Interviewer: The target is a phage ABA sandwich domain-containing protein from Bacillaceae: MNKKDRIVREILGWKEHGKNCWYDVEKDAFVHESYFLPEKFMEHAMVIVKKLEMFGVKYRTNGVSIVCFDNAVGTGATLPEAITDAAYALIEDYYSVAENRS

The starting nanobody, numbered sequentially along its chain, is: QVQLQESGGGLVEAGGSLRLSCLGSGLIYSFNMVGWFRQAPGKEREFVASIFWSIGKINYADSVKGRFTISRDNAKNTVYLQMSSLKPEDTAVYYCAGSLGVTLNVWGQGTQVTVSS

In silico complex, binder last:
């Protein structure tokens, strides 16, 4: 499962549906994976930030290349890339603990 | 669709404890995130505590850290907020909310917590 798939599942709450497709419960609709490109578009990256902040995760950034979600650090050549990388780092820290217990 | 109902609010003396419950009408794990929020009179609603369902990340507002504990009971389809060392500043209507997608959040109707001096 790639970086974007983890973010889509854990932050957006979309459900996996076959090849390159997700089910968006909110819209009751199927969504091709290309509809969410958070490394490329700031608007998509800010969906990640807003959702995490609403539920108590602290967002910090230098505005360009470094992002923190609580203690998870992400970097990138652009702010959208750094946001995406930090969200993945946050999920990976917790997910590896959960997988070891299953 | 899943609905949320809070319970457990009431009047308690400062230093006391209460446990709030958030019961889902459907499977509460349908939410990827579940949290507690509160709104005091004349103030905006503020975050209190949350749990990310599948990864298990737990978050607290600084003002409640060390005094409040969020937990879940999958068998009872319920999320709890155990509140201890309550202060008059904790007086508010407490809401449970869940995330179902990009923008949708489902809110309960709220339960009043009043902490007297």
């Amino acid at each position: 499962m790639n970086k974007k798939d983890r973010i889509v599942r854990e932050i957006l709450g979309w459900k996996e549906h076959g090849k390159n497709c997700w089910y968006d419960v909110e819209k009751d609709a199927f969504v091709h994976e290309s509809y969410f490109l958070p490394e490329k578009f700031m608007e998509h990256a800010m969906v990640i930030v807003k959702k995490l902040e609403m539920f108590g995760v602290k967002y910090r950034t230098n505005g360009v290349s470094i992002v923190c979600f609580d203690n998870a650090v992400g970097t990138g050549a652009t702010l959208p890339e750094a946001i995406t990388d930090a969200a993945y780092a946050l999920i990976e820290d917790y997910y590896s603990v959960a997988e070891n217990r299953s | 669709q899943v609905q949320l109902q809070e319970s457990g609010g009431g009047l308690v003396e400062a230093g006391g404890s209460l446990r709030l419950s958030c019961l889902g009408s459907g499977l509460i794990y349908s939410f990827n995130m579940v949290g507690w929020f509160r709104q005091a009179p004349g103030k905006e609603r503020e975050f209190v505590a949350s749990i990310f369902w599948s990864i298990g990340k737990i978050n607290y507002a600084d003002s409640v850290k060390g005094r409040f504990t969020i937990s879940r009971d999958n068998a009872k389809n319920t999320v709890y907020l155990q509140m201890s060392s309550l202060k008059p500043e904790d007086t508010a209507v407490y809401y449970c909310a869940g995330s179902l997608g990009v923008t949708l959040n489902v809110w309960g109707q709220g339960t009043q917590v009043t902490v007297s001096s």

Where does it sit?

Designer: On a largely helical surface. Its CDR loops and framework surround target Phe55, with CDR2 reaching the target's Glu10 and Tyr94, and CDR3 its Glu26 and Lys51. All structures and binding effects here are predicted, not measured.

Interviewer: What about asparagine in place of Ser54, isoleucine in place of Ala97 and glycine in place of Ser99?

Designer: Ser54 hydrogen-bonds to target Glu10, Ala97 grazes Phe55, and Ser99 touches Phe55 and bonds to Lys51. The mutant ranks lower. Asn54 keeps its bond and Ile97 meets Phe55, but Gly99 loses the Lys51 bond and framework Phe37 leaves Phe55, perhaps outweighing the gains.

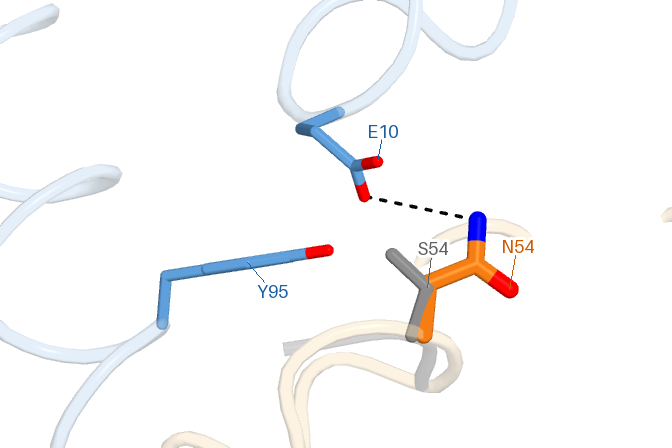
Asparagine in place of Ser54 near Glu10, with the old side chain gray, the new orange and target residues blue. In every panel, a dashed line is a polar contact in that particular model; the text goes by what most predictions agree on, which may be fewer bonds.

Interviewer: And alanine in place of Ser54, proline in place of Gly101 and isoleucine in place of Leu104?

Designer: Besides Ser54's bond, the backbones of Gly101 and Leu104 bond to target Lys51 and Glu26, respectively. Predicted affinity falls sharply. No reliable placement emerges; proline might distort CDR3, but no mutation is isolated.

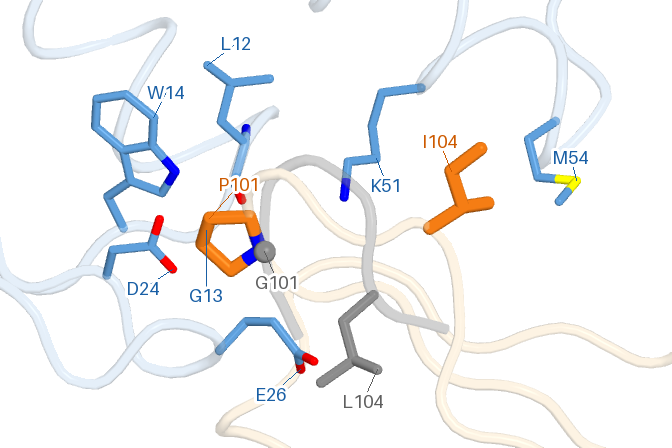
Proline in place of Gly101 and isoleucine in place of Leu104, near target Glu26 and Lys51.

Interviewer: Arginine in place of Ile55, glycine in place of Asn59 and phenylalanine in place of Ser99?

Designer: Ile55 lies against target Glu10, Tyr94 and Tyr95, Asn59 against Gly56, and Ser99 against Phe55. This scores far below the start. Its position is uncertain, so contacts cannot explain why.

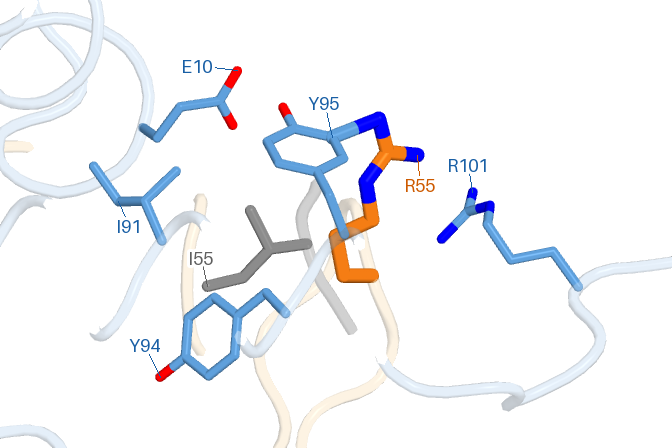
Arginine in place of Ile55, near target Glu10, Tyr94 and Tyr95.

Interviewer: Phenylalanine in place of both Met33 and Ser50, with leucine in place of Ser99?

Designer: All three touch target Phe55; Met33 also reaches Ile11 and Lys51, and Ser50 bonds to Phe55's backbone. The calculation strongly disfavors this mutant. It finds no dependable arrangement, possibly because the added bulk crowds Phe55.

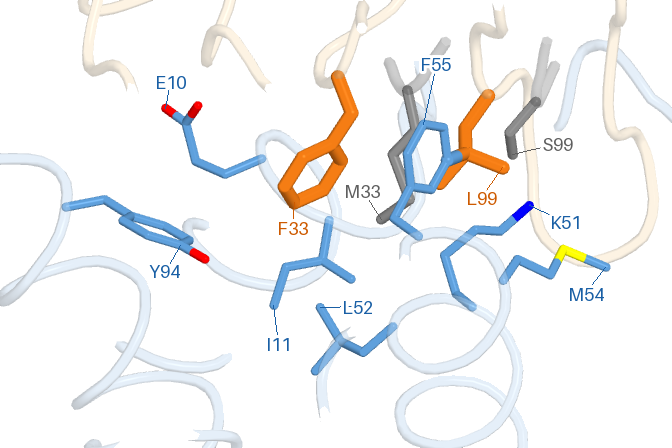
Phenylalanine in place of Met33 and leucine in place of Ser99, near target Lys51 and Phe55.

Interviewer: Phenylalanine in place of Asn32, aspartate in place of Gly35 and proline in place of Val102?

Designer: Asn32 bonds to the target backbone at Glu10 and Ile11, Gly35 skims Phe55, and Val102 nestles against Leu12, Trp14 and Val47. The mutant ranks much lower. Its docking is unresolved; a charge beside Phe55 is one possible cause.

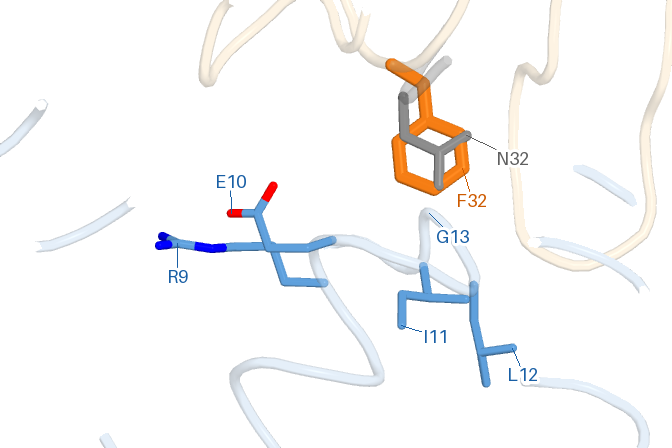
Phenylalanine in place of Asn32, overlaid on the earlier pose near target Glu10 and Ile11.

Interviewer: What does isoleucine in place of Ser99 do alone?

Designer: It removes the hydroxyl that bonds to target Lys51. Predicted affinity falls steeply. No credible complex forms, suggesting that these surroundings need the bond or cannot fit a branched side chain.

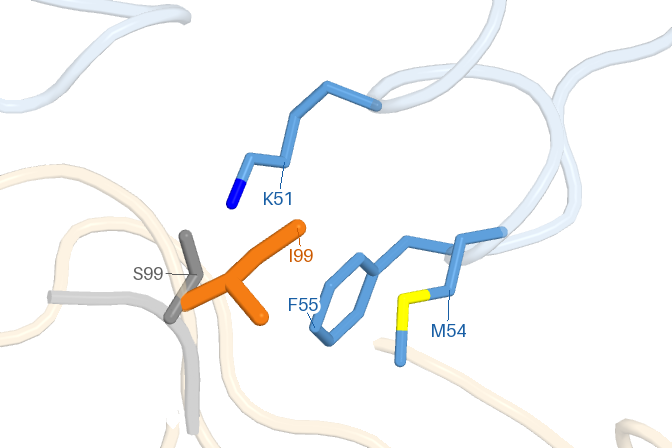
Isoleucine in place of Ser99, overlaid on the earlier pose near target Lys51 and Phe55.

Interviewer: And proline in place of Val102 alone?

Designer: Besides its nonpolar contacts, Val102 makes backbone bonds to target Glu26 and Lys51. The modelled interface improves, making this the best design so far. Pro102 rests against Trp14 and Glu26 without those bonds, so the gain may come from stiffening CDR3. The earlier proline-102 mutant presumably suffered from its other mutations.

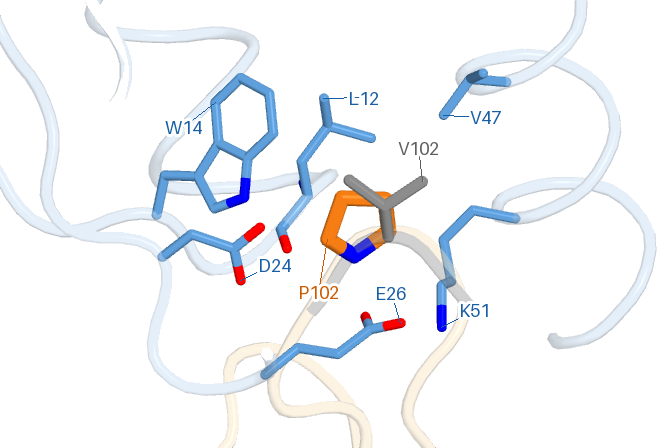
Proline in place of Val102, near target Trp14 and Glu26.

Interviewer: From there, alanine in place of Met33, aspartate in place of Ser99 and serine in place of Gly101?

Designer: All three contact target Lys51, and Met33 also covers Ile11 and Phe55. The mutant scores below the best design so far. Asp99 forms a salt bridge with Lys51 and Ser101 keeps the backbone bond, but Ala33 retains only Phe55, so lost packing may contribute.

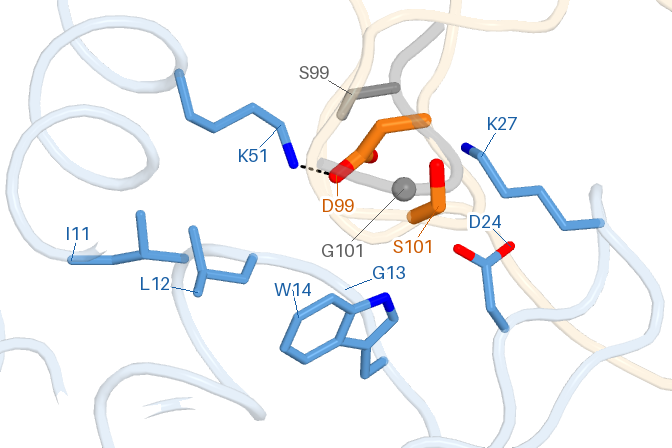
Aspartate in place of Ser99 and serine in place of Gly101, near target Lys51.

Interviewer: Isoleucine in place of Met33, arginine in place of Ser54 and serine in place of Gly101?

Designer: Met33 and Gly101 have those same partners, and Ser54 bonds to target Glu10. Predicted affinity rises, and all three carry forward. Ile33 touches Lys51 and Phe55, Arg54 makes a salt bridge with Glu10 despite positive Arg9 nearby, and Ser101 bonds to Glu26. Engaging both glutamates plausibly helps, though the credit cannot be divided.

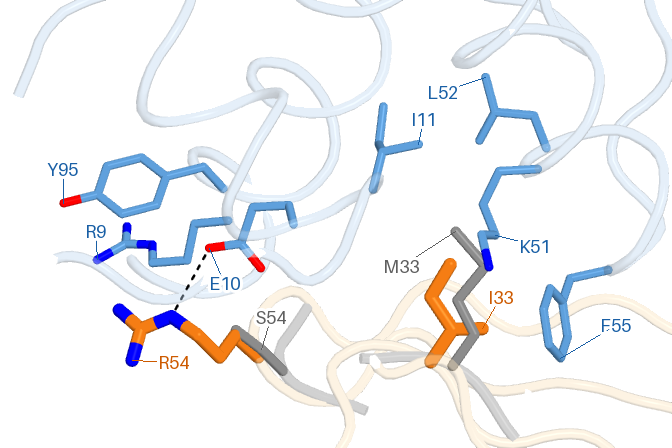
Isoleucine in place of Met33 and arginine in place of Ser54, near target Arg9, Glu10 and Phe55.

Interviewer: Serine in place of both Tyr29 and Asn32, with isoleucine in place of Ser99?

Designer: Tyr29 now touches target Val25, Asn32 bonds to the Glu10 and Ile11 backbone, and Ser99 to Lys51. This ranks higher and becomes the best design so far. Ser29 only brushes Lys15, Ser32 keeps the Ile11 bond, and Ile99 lies against Leu12, Lys51 and Phe55. Isoleucine was disfavored here before, so the altered loops probably accommodate it differently.

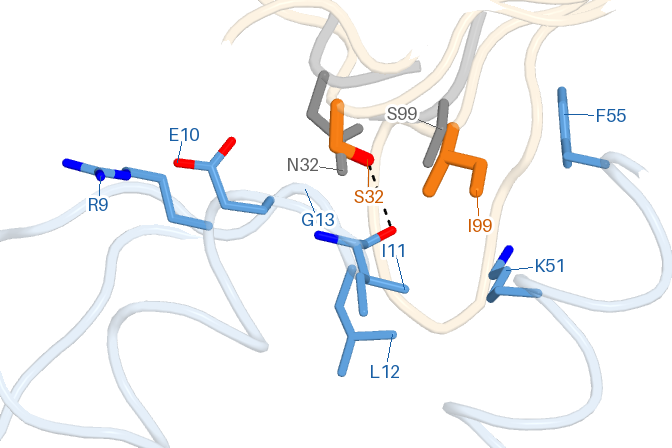
Serine in place of Asn32 and isoleucine in place of Ser99, near target Ile11, Leu12 and Phe55.

Interviewer: Threonine in place of Pro102?

Designer: Pro102 sits against target Leu12 and Trp14. The modelled interface deteriorates greatly. Thr102 trades Trp14 for Val47, and framework Trp107 loses Met54. A more flexible, polar residue probably suits this nonpolar patch poorly.

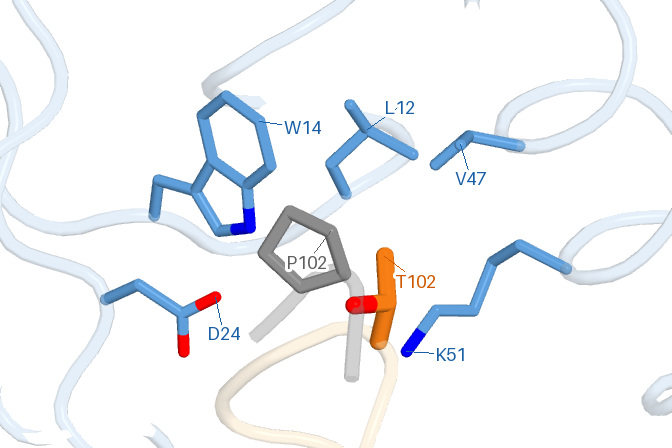
Threonine in place of Pro102, near target Leu12, Trp14 and Val47.

Interviewer: Leucine in place of Lys57, tryptophan in place of Ser101 and isoleucine in place of Thr103?

Designer: Lys57 forms a salt bridge with target Asp70, Ser101 and Thr103 bond to Glu26, and Thr103 also to Lys27. The mutant is heavily disfavored by the calculation. It has no trustworthy placement, perhaps because these polar side chains are gone.

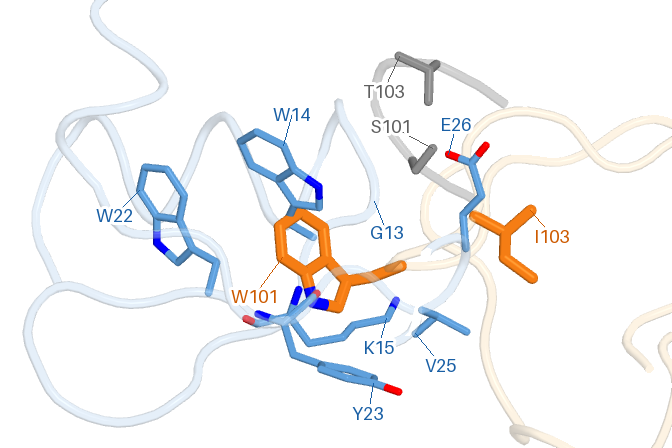
Tryptophan in place of Ser101 and isoleucine in place of Thr103, overlaid on the earlier pose near target Trp14 and Glu26.

Interviewer: Tyrosine in place of Leu100, valine in place of Thr103 and glutamine in place of Asn105?

Designer: Leu100 leans on target Val25 and Glu26, Thr103 bonds to Glu26 and Lys27, and Asn105 to Lys51. Predicted affinity falls a long way. Tyr100 makes only glancing contact, Val103 disengages, Gln105 shifts to Met54, and Ser101 loses its bonds. CDR3's polar network seems to unravel.

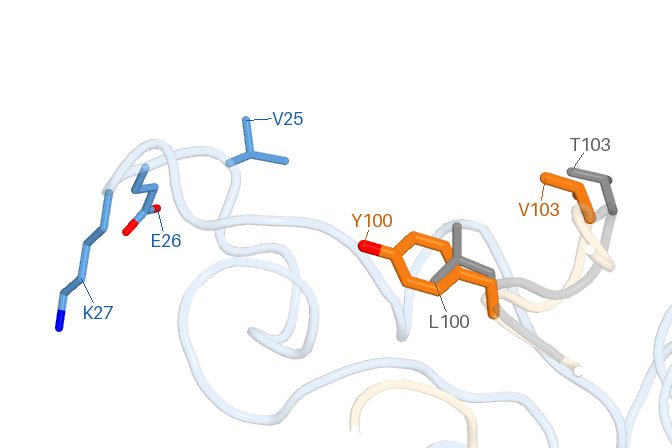
Tyrosine in place of Leu100 and valine in place of Thr103, near target Val25, Glu26 and Lys27.

Interviewer: Phenylalanine in place of Ile55, leucine in place of Ile58 and valine in place of Leu100?

Designer: Ile55 touches target Glu10, Ile91 and Tyr94, Ile58 nothing consistently, and Leu100 Val25 and Glu26. This ranks lower. The new phenylalanine trades Ile91 for Tyr95, Leu58 stays uninvolved, and Val100 misses Glu26. These conservative mutations may simply fit less snugly.

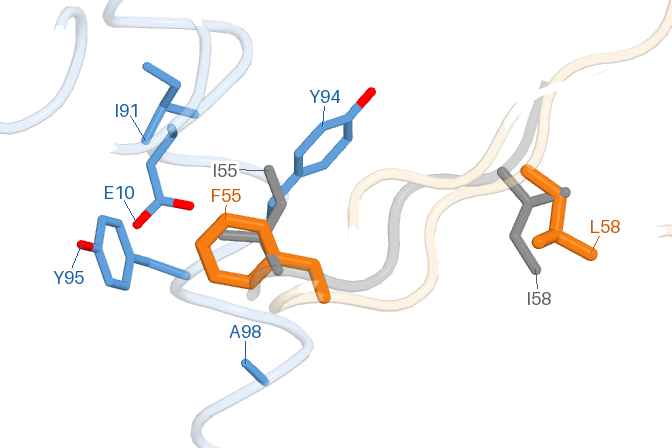
Phenylalanine in place of Ile55 and leucine in place of Ile58, with target Ile91, Tyr94 and Tyr95.

Interviewer: Glutamate in place of Gly35?

Designer: Gly35 lies just within reach of target Phe55. The mutant scores far below the best design so far. As with aspartate here, no clear binding geometry emerges; there is probably little room for a charged side chain beside that ring.

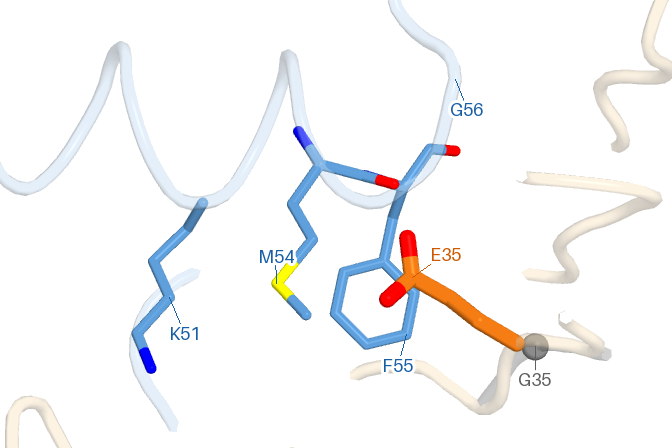
Glutamate in place of Gly35, overlaid on the earlier pose near target Met54 and Phe55.

Interviewer: Glycine in place of Ser32, asparagine in place of Arg54 and arginine in place of Leu100?

Designer: Ser32 bonds to the target's Ile11 backbone, Arg54 pairs with Glu10, and Leu100 covers Val25 and Glu26. The modelled interface deteriorates markedly. Gly32 and Asn54 lose steady contact, Arg100 merely skims Gly13, and Ser101 leaves Glu26, suggesting that several anchors loosen together.

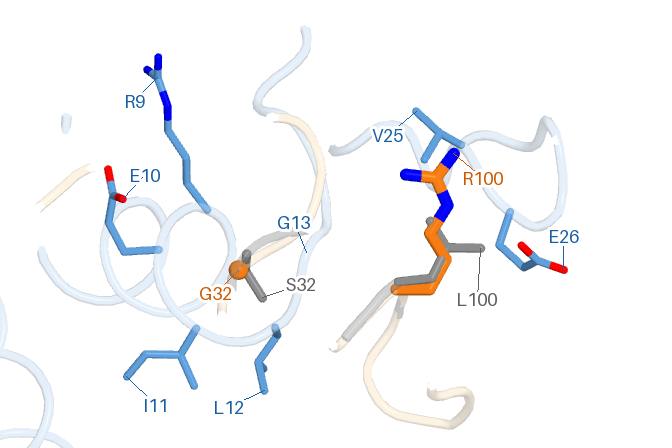
Arginine in place of Leu100 and glycine in place of Ser32, near target Ile11, Gly13 and Glu26.

Interviewer: Which design ranks highest overall?

Designer: The one carrying Ser29, Ser32, Ile33, Arg54, Ile99, Ser101 and Pro102. It scores far above the start, with a confidently predicted interface: QVQLQESGGGLVEAGGSLRLSCLGSGLISSFSIVGWFRQAPGKEREFVASIFWRIGKINYADSVKGRFTISRDNAKNTVYLQMSSLKPEDTAVYYCAGILSPTLNVWGQGTQVTVSS

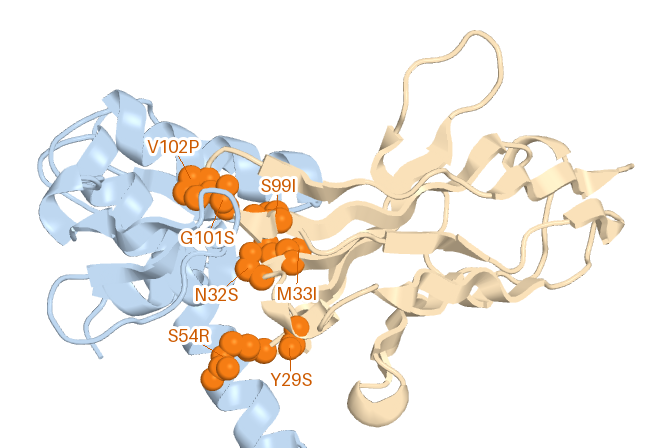
The final complex, with target pale blue, binder pale orange and changed side chains as orange spheres.

Interviewer: What does this target want from a binder?

Designer: The predictions favor nonpolar cover for target Phe55 from the nanobody's Ile33, Phe37, Phe47 and Ile99, although Ile99 is favored only alongside other mutations. Binder Pro102 suits the Leu12 and Trp14 patch, Leu100 suits Val25, and Ile55 suits Ile91 and Tyr94.

Around these, the favored design supplies polar partners: Arg54 for target Glu10, Lys57 for Asp70, Ser32 for the Ile11 backbone, and Ser101 and Thr103 for Glu26. The calculations argue against acidic residues at binder position 35 and threonine at 102. Less certainly, since those mutations come in groups, they disfavor crowding Phe55 with extra aromatic rings or removing CDR3's hydrogen-bonding side chains near Glu26.